# Designing a minibinder for a SUKH-3 immunity protein

The target is the SUKH-3 immunity protein of a Micrococcaceae toxin-antitoxin system.

Target sequence: MSETDLLLELNPTPGTVVKLVKKLVDEPWPRSDQERENLFARLGFISGGRYELENEESPHQMNELDICVGGQVLGSWDTYNRKFLGVTIHLYSTQESGAPAVQNGFNELRIQLTDLFGKPEHPWDNEETPPWIWEANGRTIITHFFNRRDSTVMLSVEGTALAAVAEADATSG

Starting binder sequence: MKKDLPLKNEFAEERSENAGKAFEALKKAIEEAEKKGVKFSAQQVRQLLAYALFLALRNPEITEEKVKELFSKIDSLGR

Structure prediction before any mutation:
């Protein structure tokens, strides 16, 4: 069996992904369902309905999204309290833990995002694979290498203001 | 119309059920960690839920027990 999964090609290229992130940061952030649909149309995204989850009344919901860039990309557009929160995509996935090609994809994205948005923050205590976080133009950009059973690079772009509301709600008491 | 996502409609109900099981297993792991005094930001929870969704969609045969195993060290991600 022993295939050389270490030779995985990066598709979409990190440059393609970074250009998409730049557009999400630069475009006016939608304030309504219609503005969100218009943004997705301009970006070439195809949106779908809510992923079936057990509790549809949860304040956070994930919905189907295809960002139409080729490769094995899984995506969602997310809401918090029925307002558009942002998008999350999974890149460079493989069914092997710690796959070097996925690690290379993560590192390349991190380098290019740093070049574009400046030094990231590392607020979490995951010493092995910490997330990298940037803020720009009212958006929060997060990339995270998950390498448990399946390796994947996650990348999210969220509206910073609504994300802060979600943080406040989680700590309210 | 939307394009077909990675899994065909013929498995849509099974994928949805697996996603529900993955989310339940993750939520239980978070609750257990919180009982031990671990705190997660809302951002961390969203990232973990997105990963659970990814696992459920890529692994249609994944079991609830396997998801629990994958998240058994979740408290290392929080503070």

All structures and binding effects described here are computed rather than measured.

## Helix 3 and the target's arginine loop

Problem: Does the binder variant A29Q with L70V improve predicted binding?

Solution: Yes, it is an improvement. Binder V70, in helix 3, keeps leucine's backbone hydrogen bond to target R148 and its contact with target R149, and now also rests against R148. Binder position 29, in helix 1, makes no lasting contact before or after. The smaller valine may let this target loop sit closer, though neither mutation can be credited alone. This variant becomes the working design.

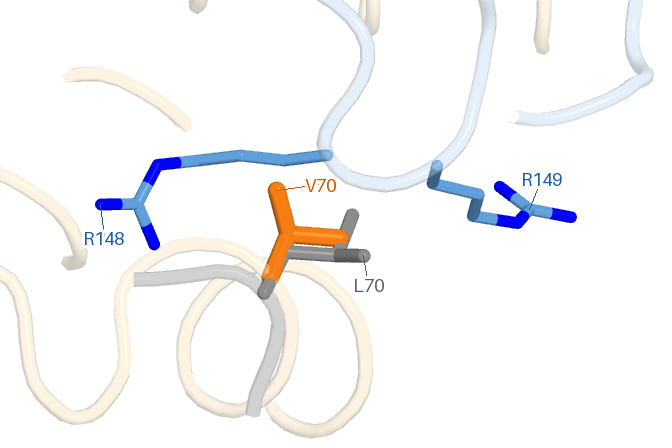
Binder L70V beside target R148 and R149, with the old side chain gray, the new one orange and target residues blue. These views use one predicted model apiece and draw its polar contacts as dashes; a bond that most other predictions lack is treated as absent in the text.

## Helix 2 and the target's sheet

Problem: Is the effect of R46L with Y51Q on predicted affinity positive, negative, or null?

Solution: Strongly negative. In the working design, binder R46 forms a salt bridge with target E158 and lies against target H60 and L85. Binder Y51 nestles among target F146, R148, T152 and M154 and hydrogen bonds to the nearby loop backbone. The variant cannot be placed reliably on the target, plausibly because it loses a charge and an aromatic ring at once.

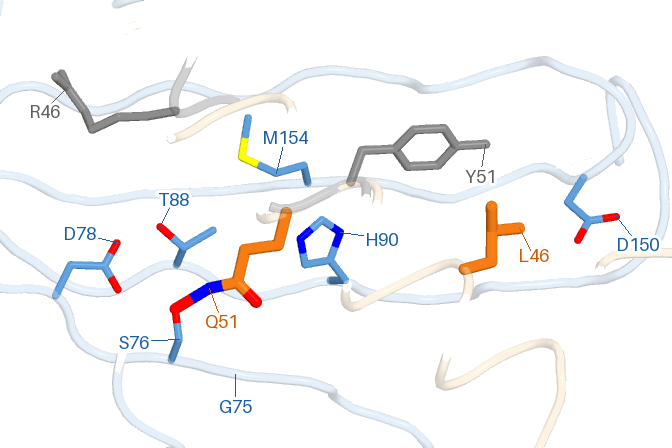
Binder R46L and Y51Q, with target residues including D78, H90, D150 and M154.

Problem: Can K8Y with A42D be regarded as beneficial for modelled engagement of the target?

Solution: No, the pair is highly detrimental, and no dependable complex emerges. Binder K8 has no persistent contact to lose, whereas binder A42 fits against target A166 and E167, with a backbone hydrogen bond to the latter. Aspartate would add bulk and negative charge beside that glutamate, a likely cause, although K8Y may contribute.

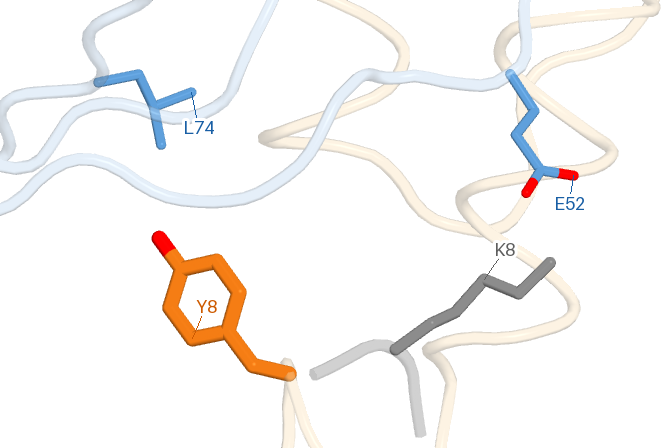
Binder K8Y laid onto the earlier design's pose, with target E52 and L74.

Problem: Does Q43R with Y51E represent an improvement in computed binding?

Solution: No, it is about the same. Binder R43 preserves glutamine's contacts with target I142 and E167 and adds a salt bridge to target E158. Binder E51 pairs with target R148 and still touches F146, but gives up tyrosine's hydrogen bonds to the loop backbone and its packing with target T152 and M154. Gains and losses may cancel, and neither mutation is kept.

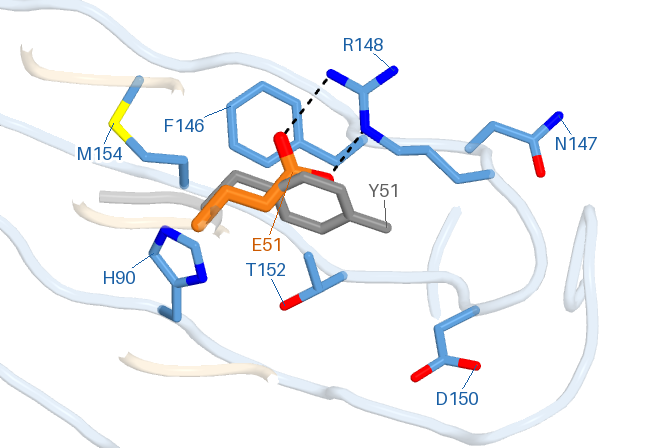
Binder Y51E, with target residues including H90, F146, R148 and M154.

Problem: Is R46N alone expected to have a positive, negative, or null effect on affinity?

Solution: A large negative one, leaving the binder's placement uncertain. Asparagine is polar but short and neutral, so it probably cannot replace either arginine's salt bridge to target E158 or its packing along target H60 and L85. The working design retains R46.

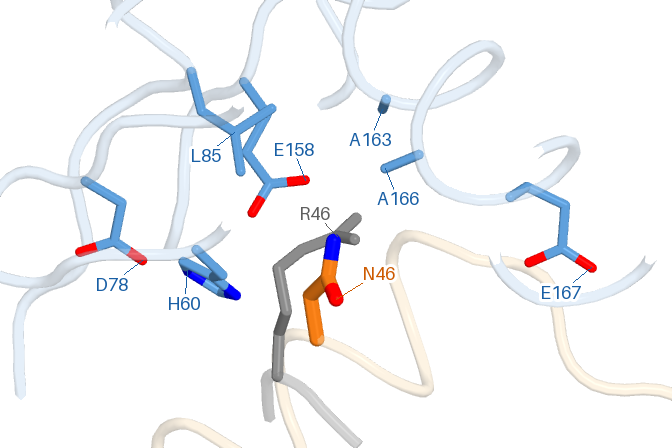
Binder R46N, with target residues including H60, L85 and E158.

## Helix 1, helix 2 and the N-terminal loop

Problem: Is K21E beneficial for predicted engagement?

Solution: Yes, it is beneficial. Binder K21 has no stable partner, while E21 lies against target R149 and forms a salt bridge with it. An acid plausibly suits this arginine-bearing loop better than another positive charge. The binder also shifts, bringing its N9 and F11 to target V73 and taking its F23 off target L53 and M62. K21E joins the working design.

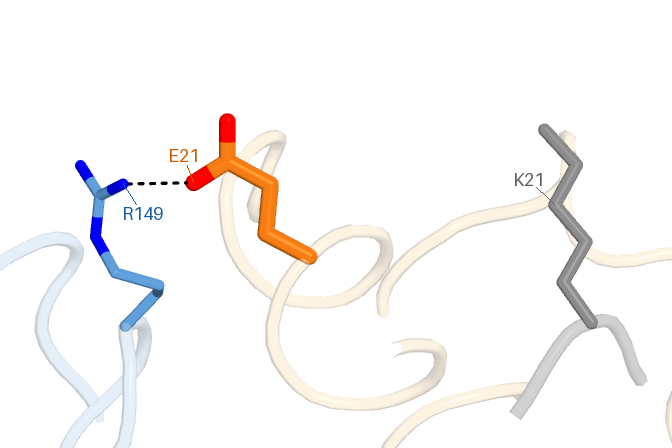
Binder K21E beside target R149, with the old binder laid onto the new pose.

Problem: Does R46L by itself improve modelled binding?

Solution: No, it is a severe regression. Binder L46 touches target D78 instead of H60 and L85, and the salt bridge to target E158 is gone. Binder Q43 also loses its backbone hydrogen bond to target E167. Hydrophobic bulk appears to be no substitute for arginine's reach and charge.

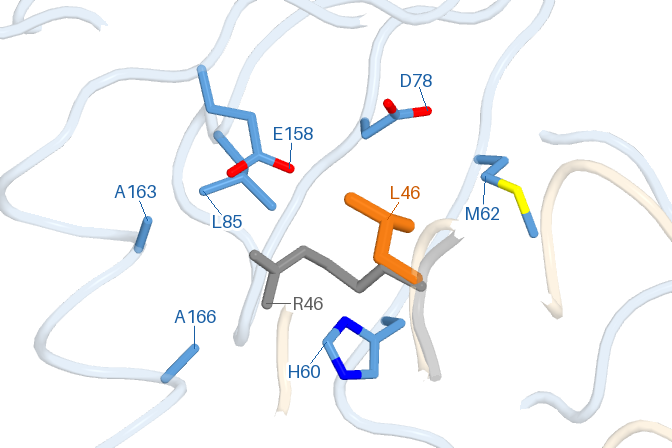
Binder R46L, with target residues including H60, D78, L85 and E158.

Problem: Is the computed effect of L5M on affinity positive, negative, or null?

Solution: Essentially null. Binder M5 reaches target L53, whereas leucine has no regular partner. A small contact from a presumably mobile loop may be worth little, and the mutation is not carried forward.

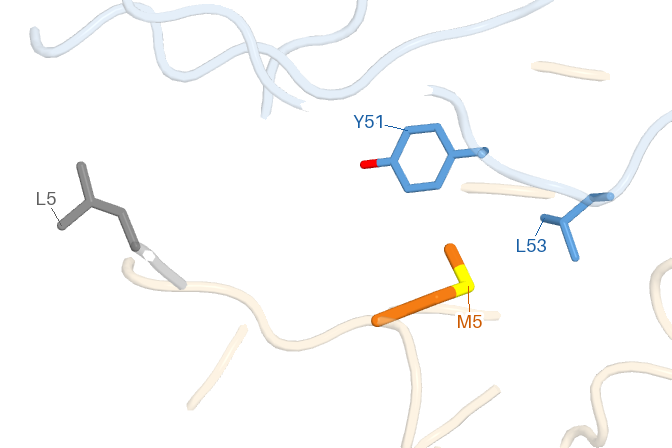
Binder L5M near target Y51 and L53, with the old binder laid onto the new pose.

Problem: Can N9D with N18L be expected to benefit engagement?

Solution: No, the pair is very detrimental. Binder N9 hydrogen bonds to the backbone of target V73. Binder N18, in helix 1, does the same with target Q95 and R149 and also touches D150. Neither replacement holds a contact, and the binder shifts. Asparagine's side chain can donate hydrogen bonds, which those of aspartate and leucine cannot, so either loss could matter.

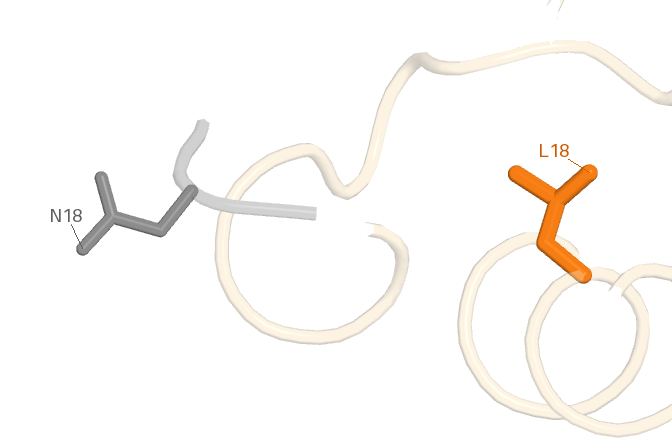
Binder N18L, with the old binder laid onto the new pose and no target residue close enough to draw.

Problem: Is E21L with Y51W an improvement in predicted binding?

Solution: No, it is a regression. Binder L21 still touches target R149 but cannot form the salt bridge. Binder W51 stays against target F146 and T152 while losing R148. The missing charge pair fits the earlier gain from K21E, though the larger ring may share the blame.

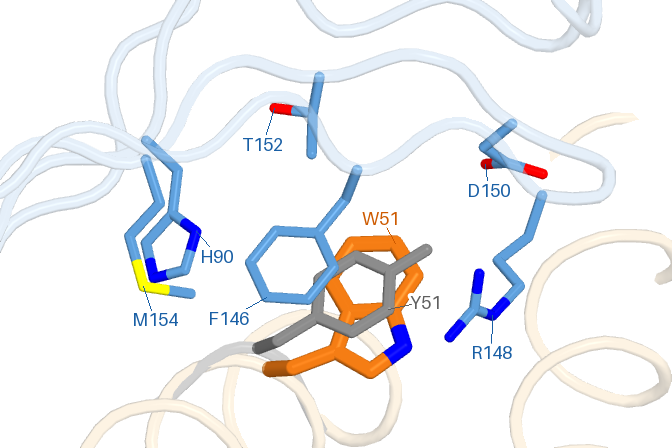
Binder Y51W, with target residues including F146, R148 and T152.

Problem: Is the effect of L7N with Q47S on modelled affinity positive, negative, or null?

Solution: About null. Binder position 7 loses its contact with target D66. In helix 2, binder S47 keeps a hydrogen bond to target H144 but loses glutamine's contacts with target W124, I142, M154 and S156. The binder shifts, and new packing of its F54 against target G75 and T88 may compensate. The working design is unchanged.

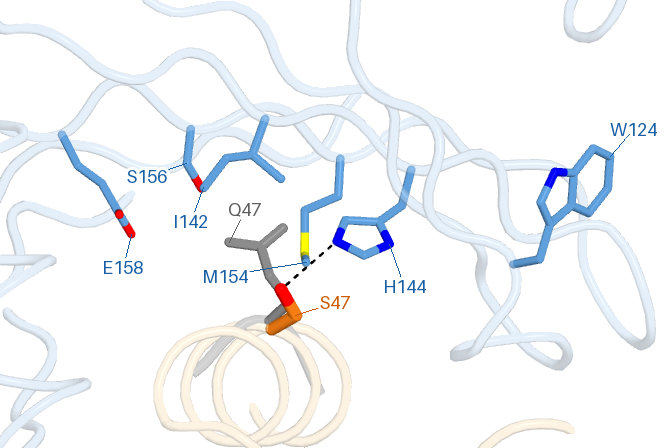
Binder Q47S, with target residues including I142, H144, M154 and S156.

Problem: Can R46M with R79D be considered beneficial for computed engagement?

Solution: No, it is sharply detrimental. The binder adopts a different pose, with its M46 against target L74 and H90 and no bridge to target E158. Binder R79 only grazes target A170 and T171, and D79 has no lasting contact. Given the asparagine and leucine variants, losing R46 is the likelier cause.

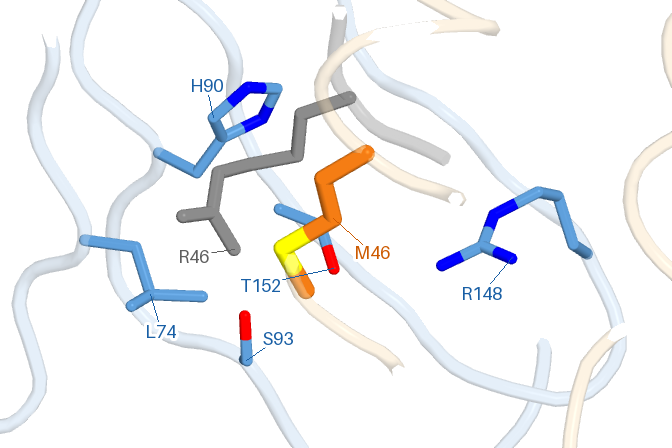
Binder R46M, with target residues including L74 and H90, and the old binder laid onto the new pose.

Problem: Does N18V improve predicted binding?

Solution: No, it is a regression. Valine loses binder N18's hydrogen bonds to the backbone of target Q95 and R149. The pose shifts, and binder N9 and F11 leave target V73. This single mutation suggests that a polar side chain at position 18 helps hold the binder in place.

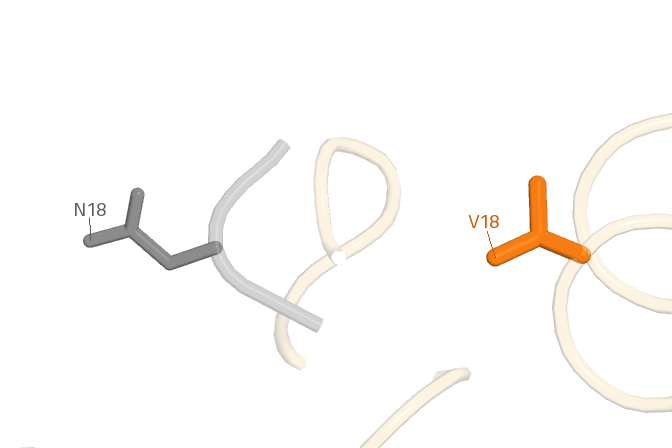
Binder N18V, with the old binder laid onto the new pose and no target residue within drawing range.

Problem: Is F11H with E17P predicted to be positive, negative, or null for affinity?

Solution: Roughly null. Binder H11 gives up phenylalanine's packing against target Q72, V73, L74, Y92 and S93, and binder P17 loses a glancing contact with target Q95. Binder F54 gains some packing, but the contacts do not clearly explain why these losses cost so little. Neither mutation is kept.

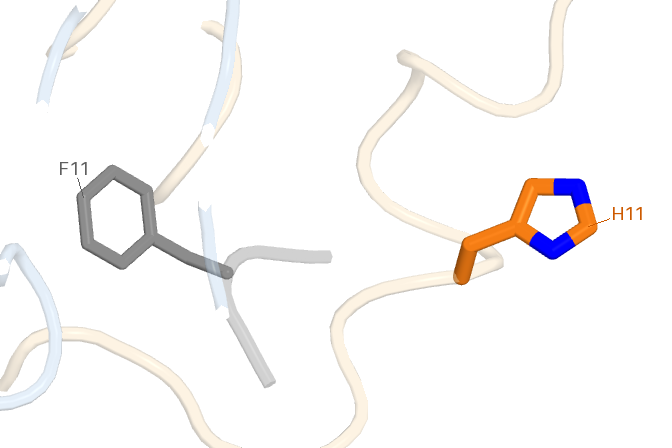
Binder F11H, with the old binder laid onto the new pose and no target residue near enough to show.

## Helix 2 near target M62

Problem: Can L5K with L49K be regarded as beneficial for modelled engagement?

Solution: Yes, it is beneficial. Binder K49 trades leucine's contact with target M62 for packing and a salt bridge with target E54. Binder F54 also gains contacts with target G75, S76 and T88. Binder K5, like leucine, has no consistent partner, so the new charge pair is the more plausible explanation, although it is not tested alone. Both mutations enter the working design.

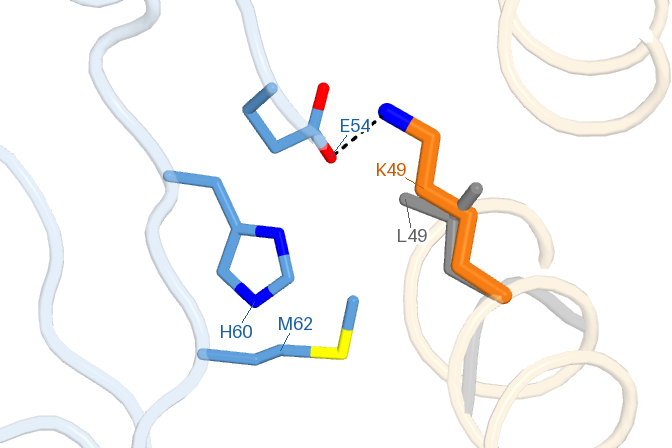
Binder L49K, with target E54, H60 and M62.

## The whole interface

The best design overall carries L5K, K21E, A29Q, L49K and L70V, and is predicted to bind far better than the start.

Final binder sequence: MKKDKPLKNEFAEERSENAGEAFEALKKQIEEAEKKGVKFSAQQVRQLKAYALFLALRNPEITEEKVKEVFSKIDSLGR

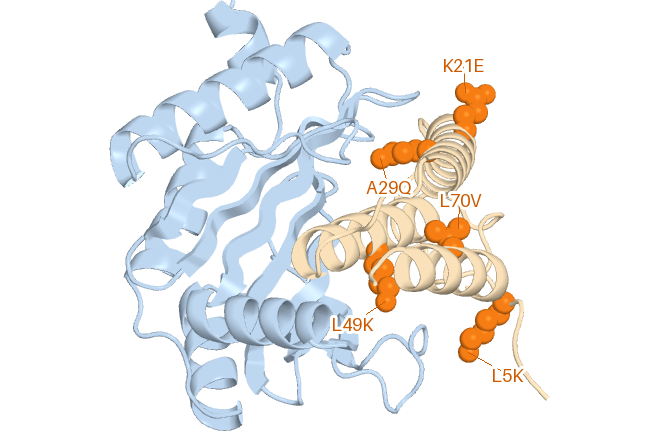
The final complex, with the target pale blue, the binder pale orange and side chains that differ from the start as orange spheres.

The predictions favor an interface carried by binder helix 2, above all by an arginine at position 46 that pairs with target E158. Binder Y51 and F54 supply aromatic packing against the target's sheet, although F54 is never varied. Binder Q47 and F11 appear more tolerant, since variants replacing them fare about the same.

Around this core, the predictions favor complementary charges: glutamate at binder position 21 near target R149, though the final model shows only packing there, and lysine at binder position 49 opposite target E54. They also favor asparagine at binder position 18 and, on evidence from paired mutations, alanine at 42 and valine at 70. They argue against neutral replacements for binder R46, hydrophobic side chains at position 18 and, less certainly, an acid at position 42 beside target E167.